# Designing an antibody Fv against the VAV3 SH2 domain

The target is the SH2 domain of human guanine nucleotide exchange factor VAV3: WYAGAMERLQAETELINRVNSTYLVRHRTKESGEYAISIKYNNEAKHIKILTRDGFFHIAENRKFKSLMELVEYYKHHSLKEGFRTLDTTLQFPY

The starting Fv, numbered sequentially along each chain: VH: QVQLVQSGAEVKKPGASVKVSCKASGYIFTNYAMHWVRQAPGQGLEWMGYINPSDGETKYNEKFRGKATMTSDTSASTAYMELSSLRSDDTAVYYCAREGDVFTGAEYWGQGTTVTVSS VL: DIVMTQSPSTLSASVGDRVTITCKASQDIDFYRAWYQQKPGKAPKLLISDADPEDSGVPSRFSGSGSGTEFTLTISSLQPDDFATYFCQQIWYQPDTFGQGTKLEIK

The two are predicted to dock like this:
Amino acid sequence: WYAGAMERLQAETELINRVNSTYLVRHRTKESGEYAISIKYNNEAKHIKILTRDGFFHIAENRKFKSLMELVEYYKHHSLKEGFRTLDTTLQFPY
Amino acid sequence: QVQLVQSGAEVKKPGASVKVSCKASGYIFTNYAMHWVRQAPGQGLEWMGYINPSDGETKYNEKFRGKATMTSDTSASTAYMELSSLRSDDTAVYYCAREGDVFTGAEYWGQGTTVTVSS
Amino acid sequence: DIVMTQSPSTLSASVGDRVTITCKASQDIDFYRAWYQQKPGKAPKLLISDADPEDSGVPSRFSGSGSGTEFTLTISSLQPDDFATYFCQQIWYQPDTFGQGTKLEIK
């Protein structure tokens, strides 16, 4: 699921022909945040910044992880709705 | 292109109601919540709440609970906000605004609807 | 409710100046804030958030910084088009409160 250094537009291209709930994690190259999840949802690509503070990663209040692996493993089994109200899916299919 | 087009200006008397529409285009309407923001004359911005068109879920700023009712029509890609029991201090510009990606502010705004309440 | 307090309320500056607008949150909001620009008679326009669109079209002279309770918007070299009112917003705890605004005027 880790796509390495990848911009938003490239991630949209990778997901354009994928089924819904196909996802990737990418390293952002231009911004203060270091990582993002890109996921196909309801026939559109959606992008979620993975925020980093004090060596922890998170996409939702009060749920922080020590690694990207732990974050991804958690959201394979828990809806991303926890962090974004309209994104009711899990990380189902790695790209 | 994403566009949000709001209904036209309204002049109302105290005690009346008004329903403001916000027609969305250029994106999948059910994929993003629609927020409503008020700006009284010469004042700052005030968050009123949102509606999630995918399931009809609403969340209101408690200040506007009972005053504002937010609905949507997914077949028309249109969000609505109704103000009841209008008072002169409800005079404001009302904006619809589509939320962005997660933890992004409101990326797209309607042009605003001026509601004037006067006797 | 989280109170967002902007300073200054009004700022006078000249073309080419570097300006900084500060917003203080009443509680720790991590990185979950946005900055907007509003010109008279127009809707607000999103300038900055920590989840910024990677292709936003916002000029590079606009930058945001800060975390926790104190945030800044910096304009590195003012242009004539930058004279407007600026708002911060927190987007973590509902209601999604705005700061009171900072009017940036030409000196």

All structures and binding changes here are computed by a model that predicts each variant's interface; none is measured.

## The CDR3 loops and their neighbours

Q: Step 1 tries heavy-chain E99Y / light-chain D52Y. What happens?

A: Predicted binding is unchanged, and the start remains the working design. Heavy-chain Glu99 in CDR-H3 originally forms a salt bridge with target Arg85, while light-chain Asp52 in CDR-L2 grazes target Arg28. The tyrosines remove both charges, but the variant cannot be placed reliably, so contacts cannot explain the result.

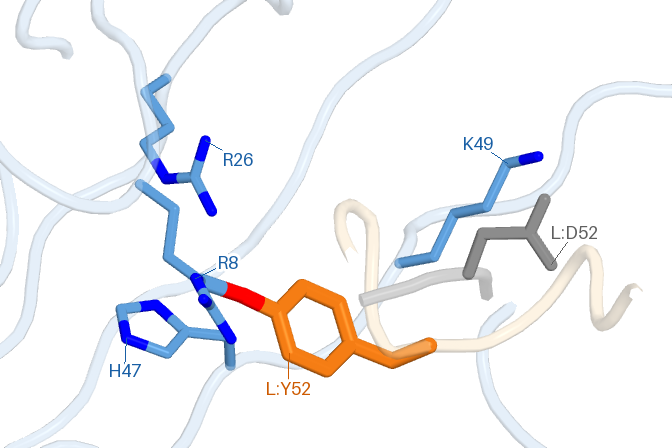
Light-chain D52Y near target Arg8, Arg26, His47 and Lys49, with the old binder overlaid on the new pose (old side chain gray, new orange, target residues blue). Only one of the repeated predictions is pictured each time, with dashes for its possible hydrogen bonds; some don't hold up in repeat predictions, and the text doesn't count them.

Q: What does light-chain F31Y/W92S do in step 2?

A: It leaves predicted binding unchanged and is not kept. In CDR-L1, residue 31 shifts its packing from target Arg53 to Leu51. In CDR-L3, Trp92 lies against target Ala60 and Glu61, whereas serine hardly reaches Glu61, suggesting that the large ring is dispensable.

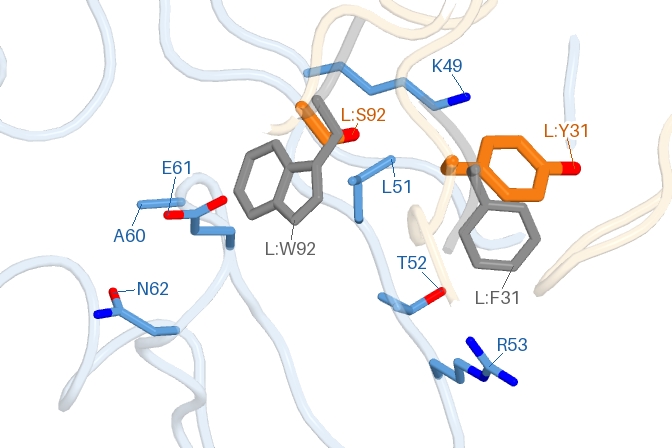
Light-chain F31Y/W92S with target Leu51, Arg53, Ala60 and Glu61.

Q: How does step 3, heavy-chain V102P / light-chain Q94D, fare?

A: Predicted binding is improved, and this becomes the working design. Heavy-chain Val102 contacts target Ile48 and Phe84; proline keeps Phe84, which neighbouring Phe103 now also meets. Light-chain residue 94 only brushes target Arg85 before and after. Proline may stiffen CDR-H3, and aspartate may attract the arginine, but their effects cannot be separated.

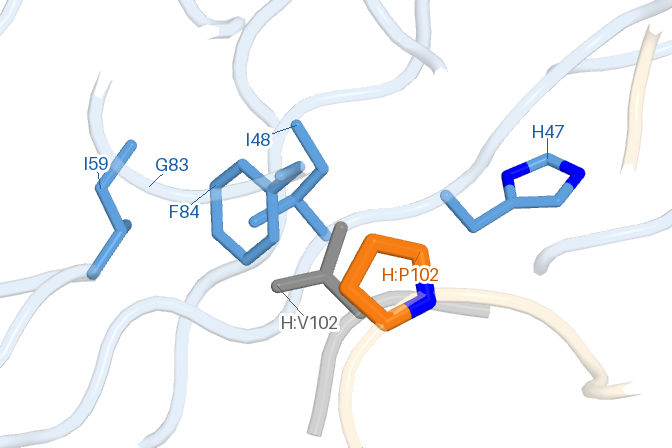
Heavy-chain V102P with target Ile48, Ile59 and Phe84.

Q: What follows from heavy-chain Y32N/E99W in step 4?

A: Predicted binding is reduced, so the pair is dropped. Tyr32 in CDR-H1 hydrogen-bonds to target Glu44 and rests against Lys46, and the binder's Glu99 pairs with target Arg85. Losing the ring and the charge plausibly costs these contacts, although the new pose is too uncertain to tell.

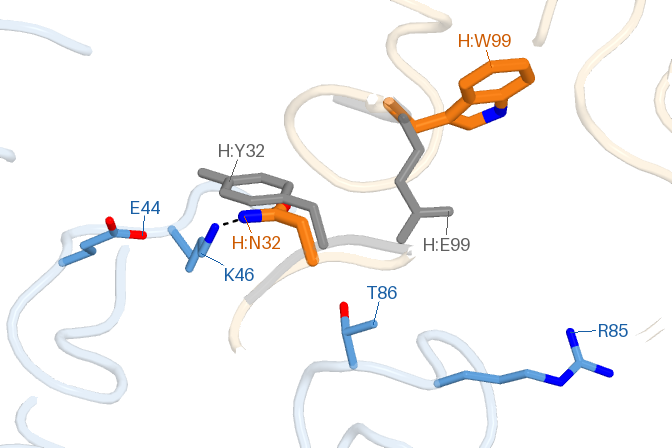
Heavy-chain Y32N/E99W with target Glu44, Lys46, Arg85 and Thr86.

Q: Step 5 makes heavy-chain E57W / light-chain D30R. What is the result?

A: Predicted binding is reduced, and neither replacement stays. Light-chain Asp30 in CDR-L1 has a salt bridge to target Arg53 and a hydrogen bond to His58. Arginine instead brings positive charge beside target Arg53 and Lys64. That repulsion probably outweighs the new packing of heavy-chain Trp57 against target Arg85.

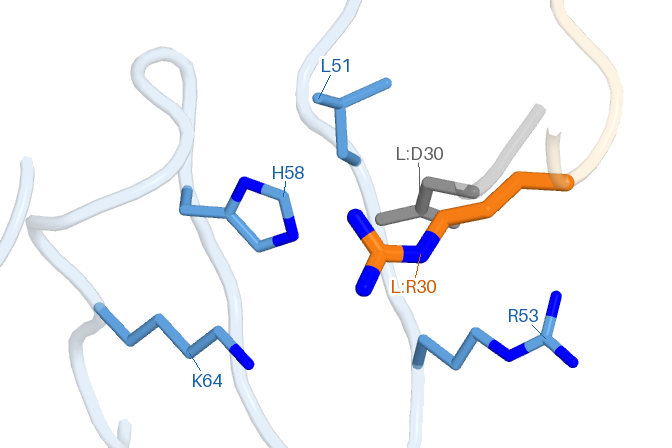
Light-chain D30R with target Arg53, His58 and Lys64.

Q: What about heavy-chain F103L / light-chain W92N in step 6?

A: Predicted binding is slightly improved, and both are carried forward. Heavy-chain Leu103 preserves the contact with target Phe84 using a smaller hydrophobic side chain. Light-chain Asn92 trades packing against target Ala60 and Glu61 for a hydrogen bond to Glu61, perhaps a better match for a carboxylate. Either could account for the gain.

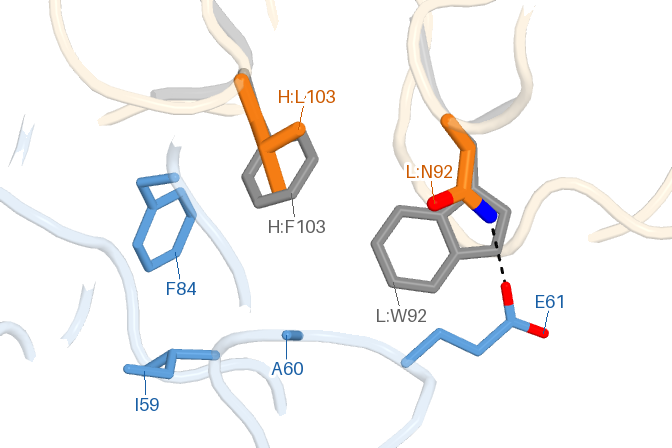
Heavy-chain F103L / light-chain W92N with target Ala60, Glu61 and Phe84.

## Around target Arg85 and the Lys49–Leu51 strand

Q: How does heavy-chain A33E/Y50Q perform in step 7?

A: Predicted binding is unchanged, and the working design stands. Where Ala33 simply touches target Arg85, glutamate forms a salt bridge. However, heavy-chain Glu99 loses its own bridge to that arginine, and Gln50 gives up the packing that tyrosine provides. The design seems to swap one acidic partner for another.

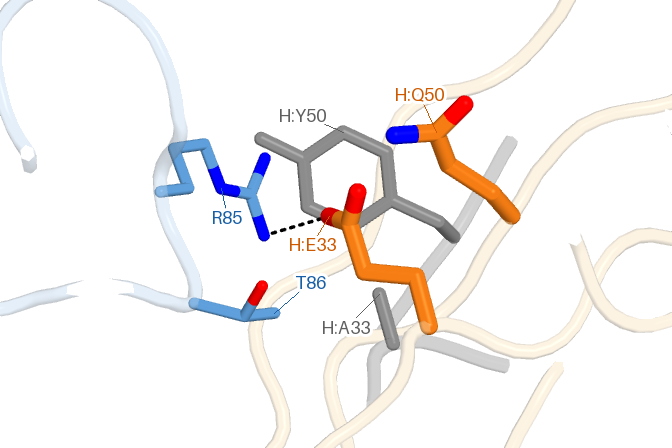
Heavy-chain A33E/Y50Q with target Arg85 and Thr86.

Q: Step 8 introduces heavy-chain Y50W / light-chain D50W. What do the tryptophans do?

A: They leave predicted binding unchanged and are set aside. Heavy-chain Trp50 in CDR-H2 lies against target Arg85, as tyrosine does. Light-chain Trp50 in CDR-L2 exchanges a salt bridge with target Lys49 for a backbone hydrogen bond and packing there, plus contact with Leu51. Added surface may offset the lost charge pairing.

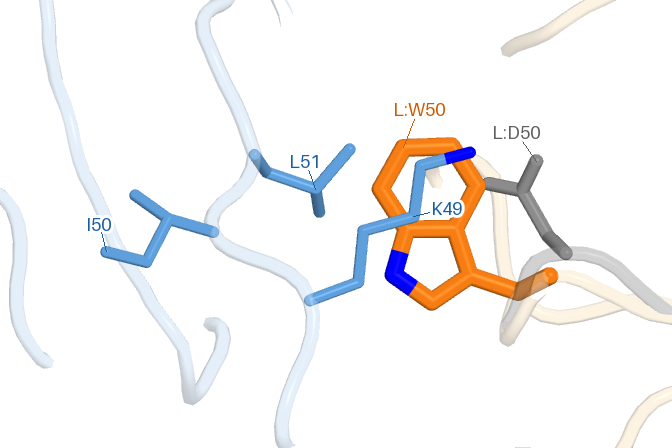
Light-chain D50W with target Lys49, Ile50 and Leu51.

Q: What comes of step 9, heavy-chain P102Q / light-chain Y32G/D52W/E54Q?

A: Predicted binding is reduced, and all four are discarded. Heavy-chain Gln102 hydrogen-bonds to target backbone in place of proline's packing against Ile48 and Phe84. Light-chain Gly32 loses tyrosine's contacts with target Leu51 and His58. In CDR-L2, Trp52 packs broadly but forfeits salt bridges to target Arg26 and Arg28, while Gln54 stays against target Arg8. The new contacts apparently fail to repay these losses, though no single replacement can be blamed.

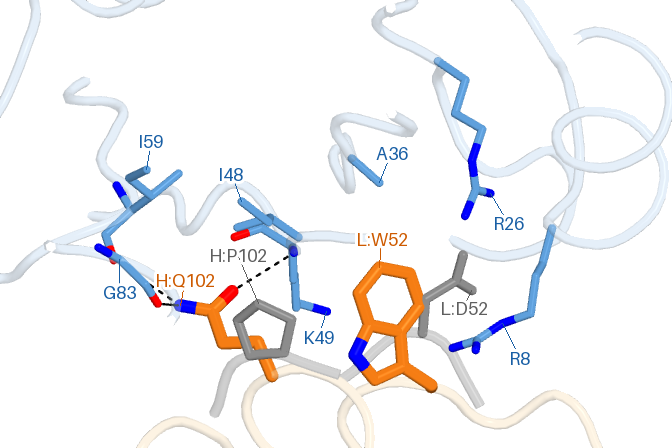
Heavy-chain P102Q / light-chain D52W with target Arg8, Arg26, Ile48 and Lys49.

Q: Step 10 tests light-chain Y32F/R33L/E54D/D96E. How does it compare?

A: Predicted binding is improved, and all four enter the working design. Phe32 loses the hydrogen bond to target His58 but keeps Leu51 and meets Glu61. The shorter Asp54 leaves the like charge of target Glu7, also giving up backbone bonds to Arg8 and Leu9. The longer Glu96 in CDR-L3 gains a salt bridge to target Arg85. Residue 33 has no stable contact in either form. Better placement of charge is a plausible, unisolated cause.

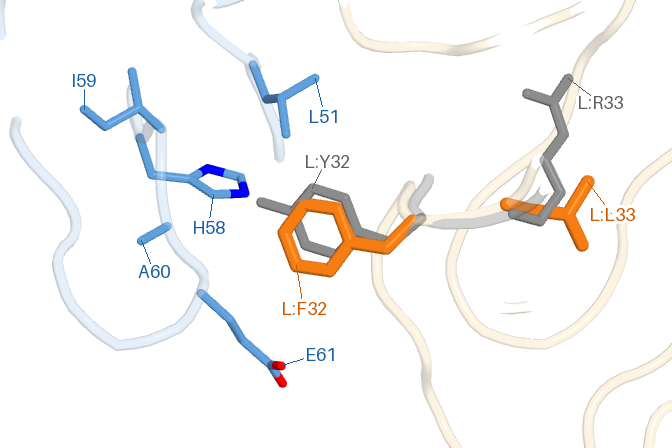
Light-chain Y32F/R33L with target Leu51, His58 and Glu61.

Q: What is the effect of heavy-chain Y50E / light-chain P53E in step 11?

A: Predicted binding is reduced, so both are left behind. Heavy-chain Glu50 replaces ring packing with a salt bridge to target Arg85. Light-chain Glu53 bridges to target Arg28, which proline only skims, but also approaches target Glu31. Elsewhere, light-chain contacts with target Lys49, Arg53 and His58 are lost. New salt bridges may not compensate for disturbing established contacts.

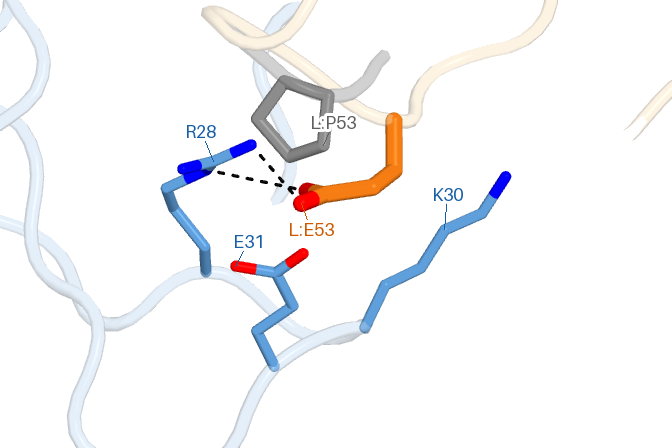
Light-chain P53E with target Arg28, Lys30 and Glu31.

## CDR-L1 and CDR-H3

Q: Where does step 12, heavy-chain I28K / light-chain D30Q, lead?

A: Predicted binding is greatly reduced, and the variant is dropped. Heavy-chain Lys28 retains isoleucine's backbone hydrogen bond to target Glu44. Neutral light-chain Gln30, however, loses both the salt bridge to target Arg53 and the hydrogen bond to His58. Together with step 5, this suggests that the aspartate matters.

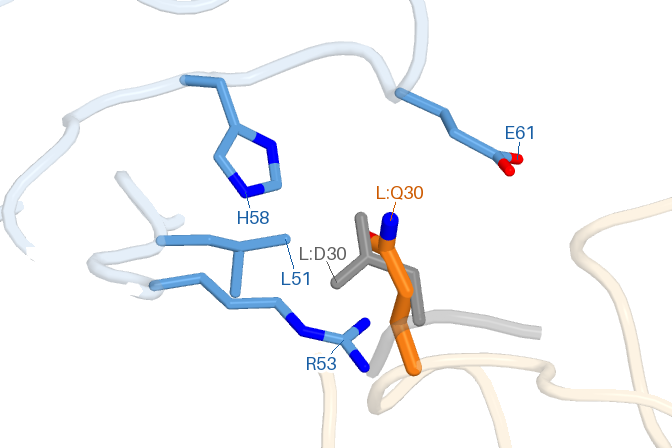
Light-chain D30Q with target Leu51, Arg53, His58 and Glu61.

Q: Step 13 pairs heavy-chain P102N / light-chain F31V. What happens?

A: Predicted binding is reduced, and the working design stays. Heavy-chain Asn102 keeps target Ile48 and bonds to the Lys49 backbone, but both it and heavy-chain Leu103 lose target Phe84. Light-chain Val31 touches target Leu51 without reaching Arg53 as phenylalanine does. Thinner packing at either site could be responsible.

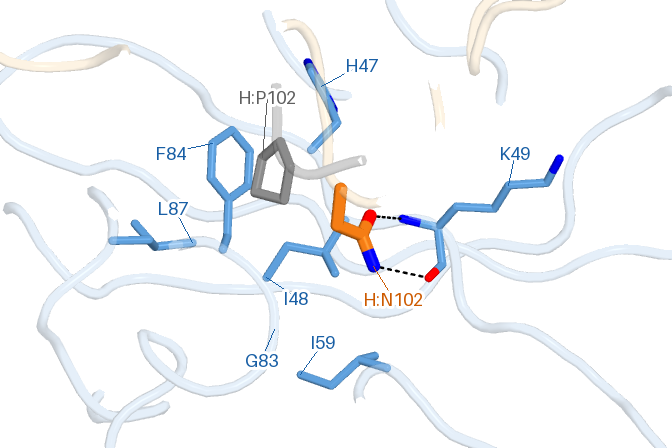
Heavy-chain P102N with target Ile48, Lys49 and Phe84.

Q: How does heavy-chain H35E / light-chain D30Y do in step 14?

A: Predicted binding is sharply reduced, and neither is kept. Heavy-chain Glu35 turns a marginal contact with target Arg85 into a salt bridge. Light-chain Tyr30 spreads across target Leu51, Arg53, His58 and Glu61, but lacks aspartate's salt bridge and hydrogen bond. Bulk appears a poor substitute for negative charge here.

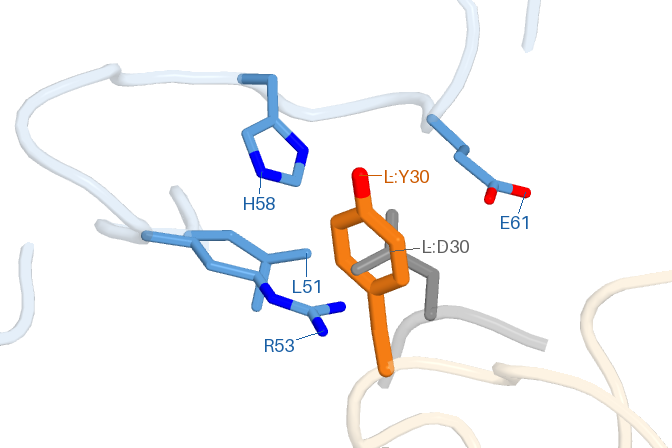
Light-chain D30Y with target Leu51, Arg53, His58 and Glu61.

Q: Step 15 combines heavy-chain S54A/D101N/E107D / light-chain Y93S. What is the outcome?

A: Predicted binding is unchanged, and the set is not adopted. Heavy-chain residues 54 and 107 have no lasting target contact before or after. Heavy-chain Asn101 loses aspartate's bond to the target His47 backbone, and light-chain Ser93 loses tyrosine's bond to target Glu61. Those interactions may therefore contribute little.

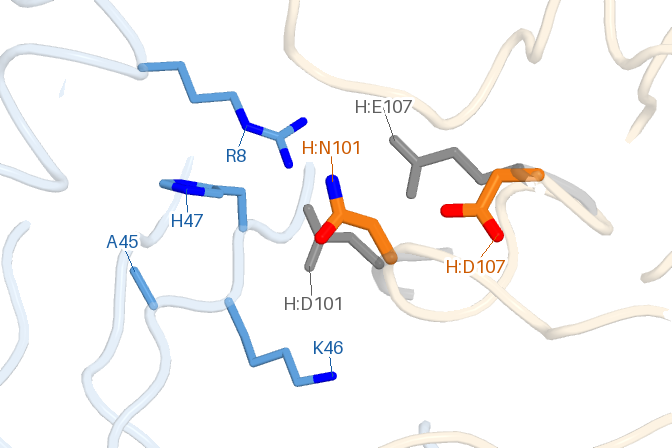
Heavy-chain D101N/E107D with target Arg8, Lys46 and His47.

Q: What does light-chain F32Y/D54E, restoring two starting residues, do in step 16?

A: Predicted binding is unchanged, so Phe32 and Asp54 remain. Tyr32 still meets target Leu51 and adds a bond to the Ile59 backbone, while Glu54 turns a faint contact with target Lys30 into a salt bridge. This hints that the gain in step 10 owes more to R33L or D96E.

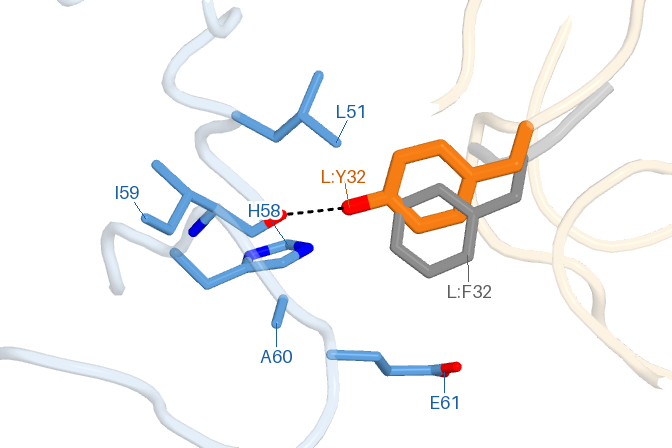
Light-chain F32Y with target Leu51, Ile59 and Glu61.

Q: How does heavy-chain L103G/E107D fare in step 17?

A: Predicted binding is improved, and both join the working design. Gly103 retains only a trace of leucine's contact with target Phe84, and residue 107 still has no steady partner, so local contacts do not explain the gain. Glycine might let CDR-H3 settle differently. E107D also appears in the neutral step 15, but neither replacement is tested alone.

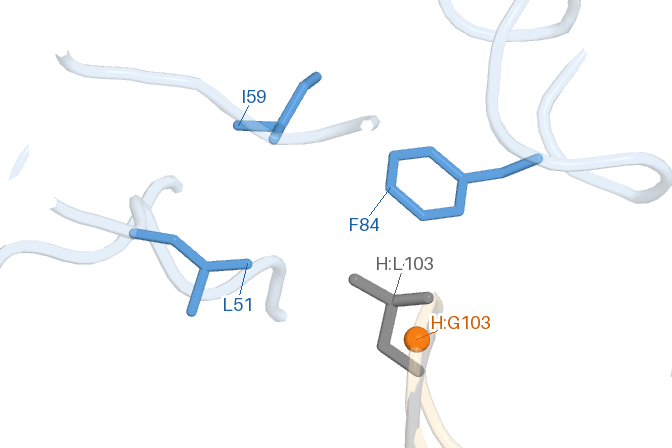
Heavy-chain L103G with target Leu51, Ile59 and Phe84.

## The whole interface

Step 17 gives the best design, with predicted binding greatly improved over the start. It carries heavy-chain V102P/F103G/E107D and light-chain Y32F/R33L/E54D/W92N/Q94D/D96E.

Its sequence: VH: QVQLVQSGAEVKKPGASVKVSCKASGYIFTNYAMHWVRQAPGQGLEWMGYINPSDGETKYNEKFRGKATMTSDTSASTAYMELSSLRSDDTAVYYCAREGDPGTGADYWGQGTTVTVSS VL: DIVMTQSPSTLSASVGDRVTITCKASQDIDFFLAWYQQKPGKAPKLLISDADPDDSGVPSRFSGSGSGTEFTLTISSLQPDDFATYFCQQINYDPETFGQGTKLEIK

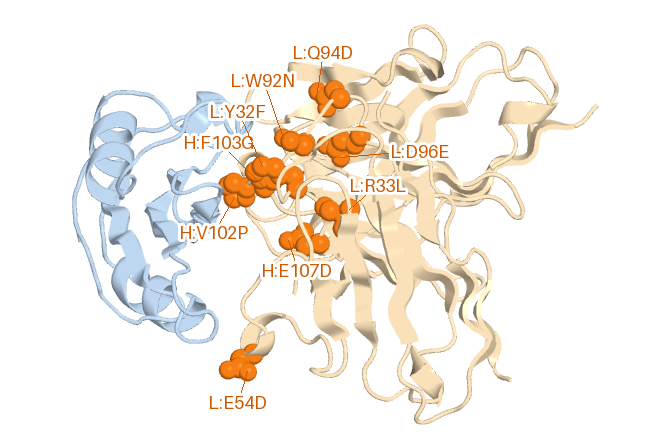
The final complex, with the target pale blue, the binder pale orange and side chains that differ from the start as orange spheres.

The predictions favor acidic side chains facing this target's basic residues. The clearest case is light-chain Asp30 against target Arg53 and His58: variants carrying arginine, glutamine or tyrosine there all have reduced predicted binding, though each includes a second replacement. Light-chain Asp50 pairs with target Lys49, and light-chain Asp52 with target Arg26 and Arg28. Target Arg85 is held by heavy-chain Glu99 and Tyr50 and light-chain Glu96; variants with further acids at heavy-chain 33, 35 or 50 bring no gain.

For the nonpolar patches, the predictions favor proline at heavy-chain 102 against target Ile48 and Phe84, a small neighbour at 103, and aromatic rings at light-chain 31 and 32 over target Leu51. Hydrogen-bonding side chains complete the interface, with heavy-chain Asn31 and Tyr32 at target Glu44 and light-chain Asn92 at target Glu61.

They argue against removing the charge at light-chain 30, placing polar amides at heavy-chain 102, or trading established packing for an extra salt bridge.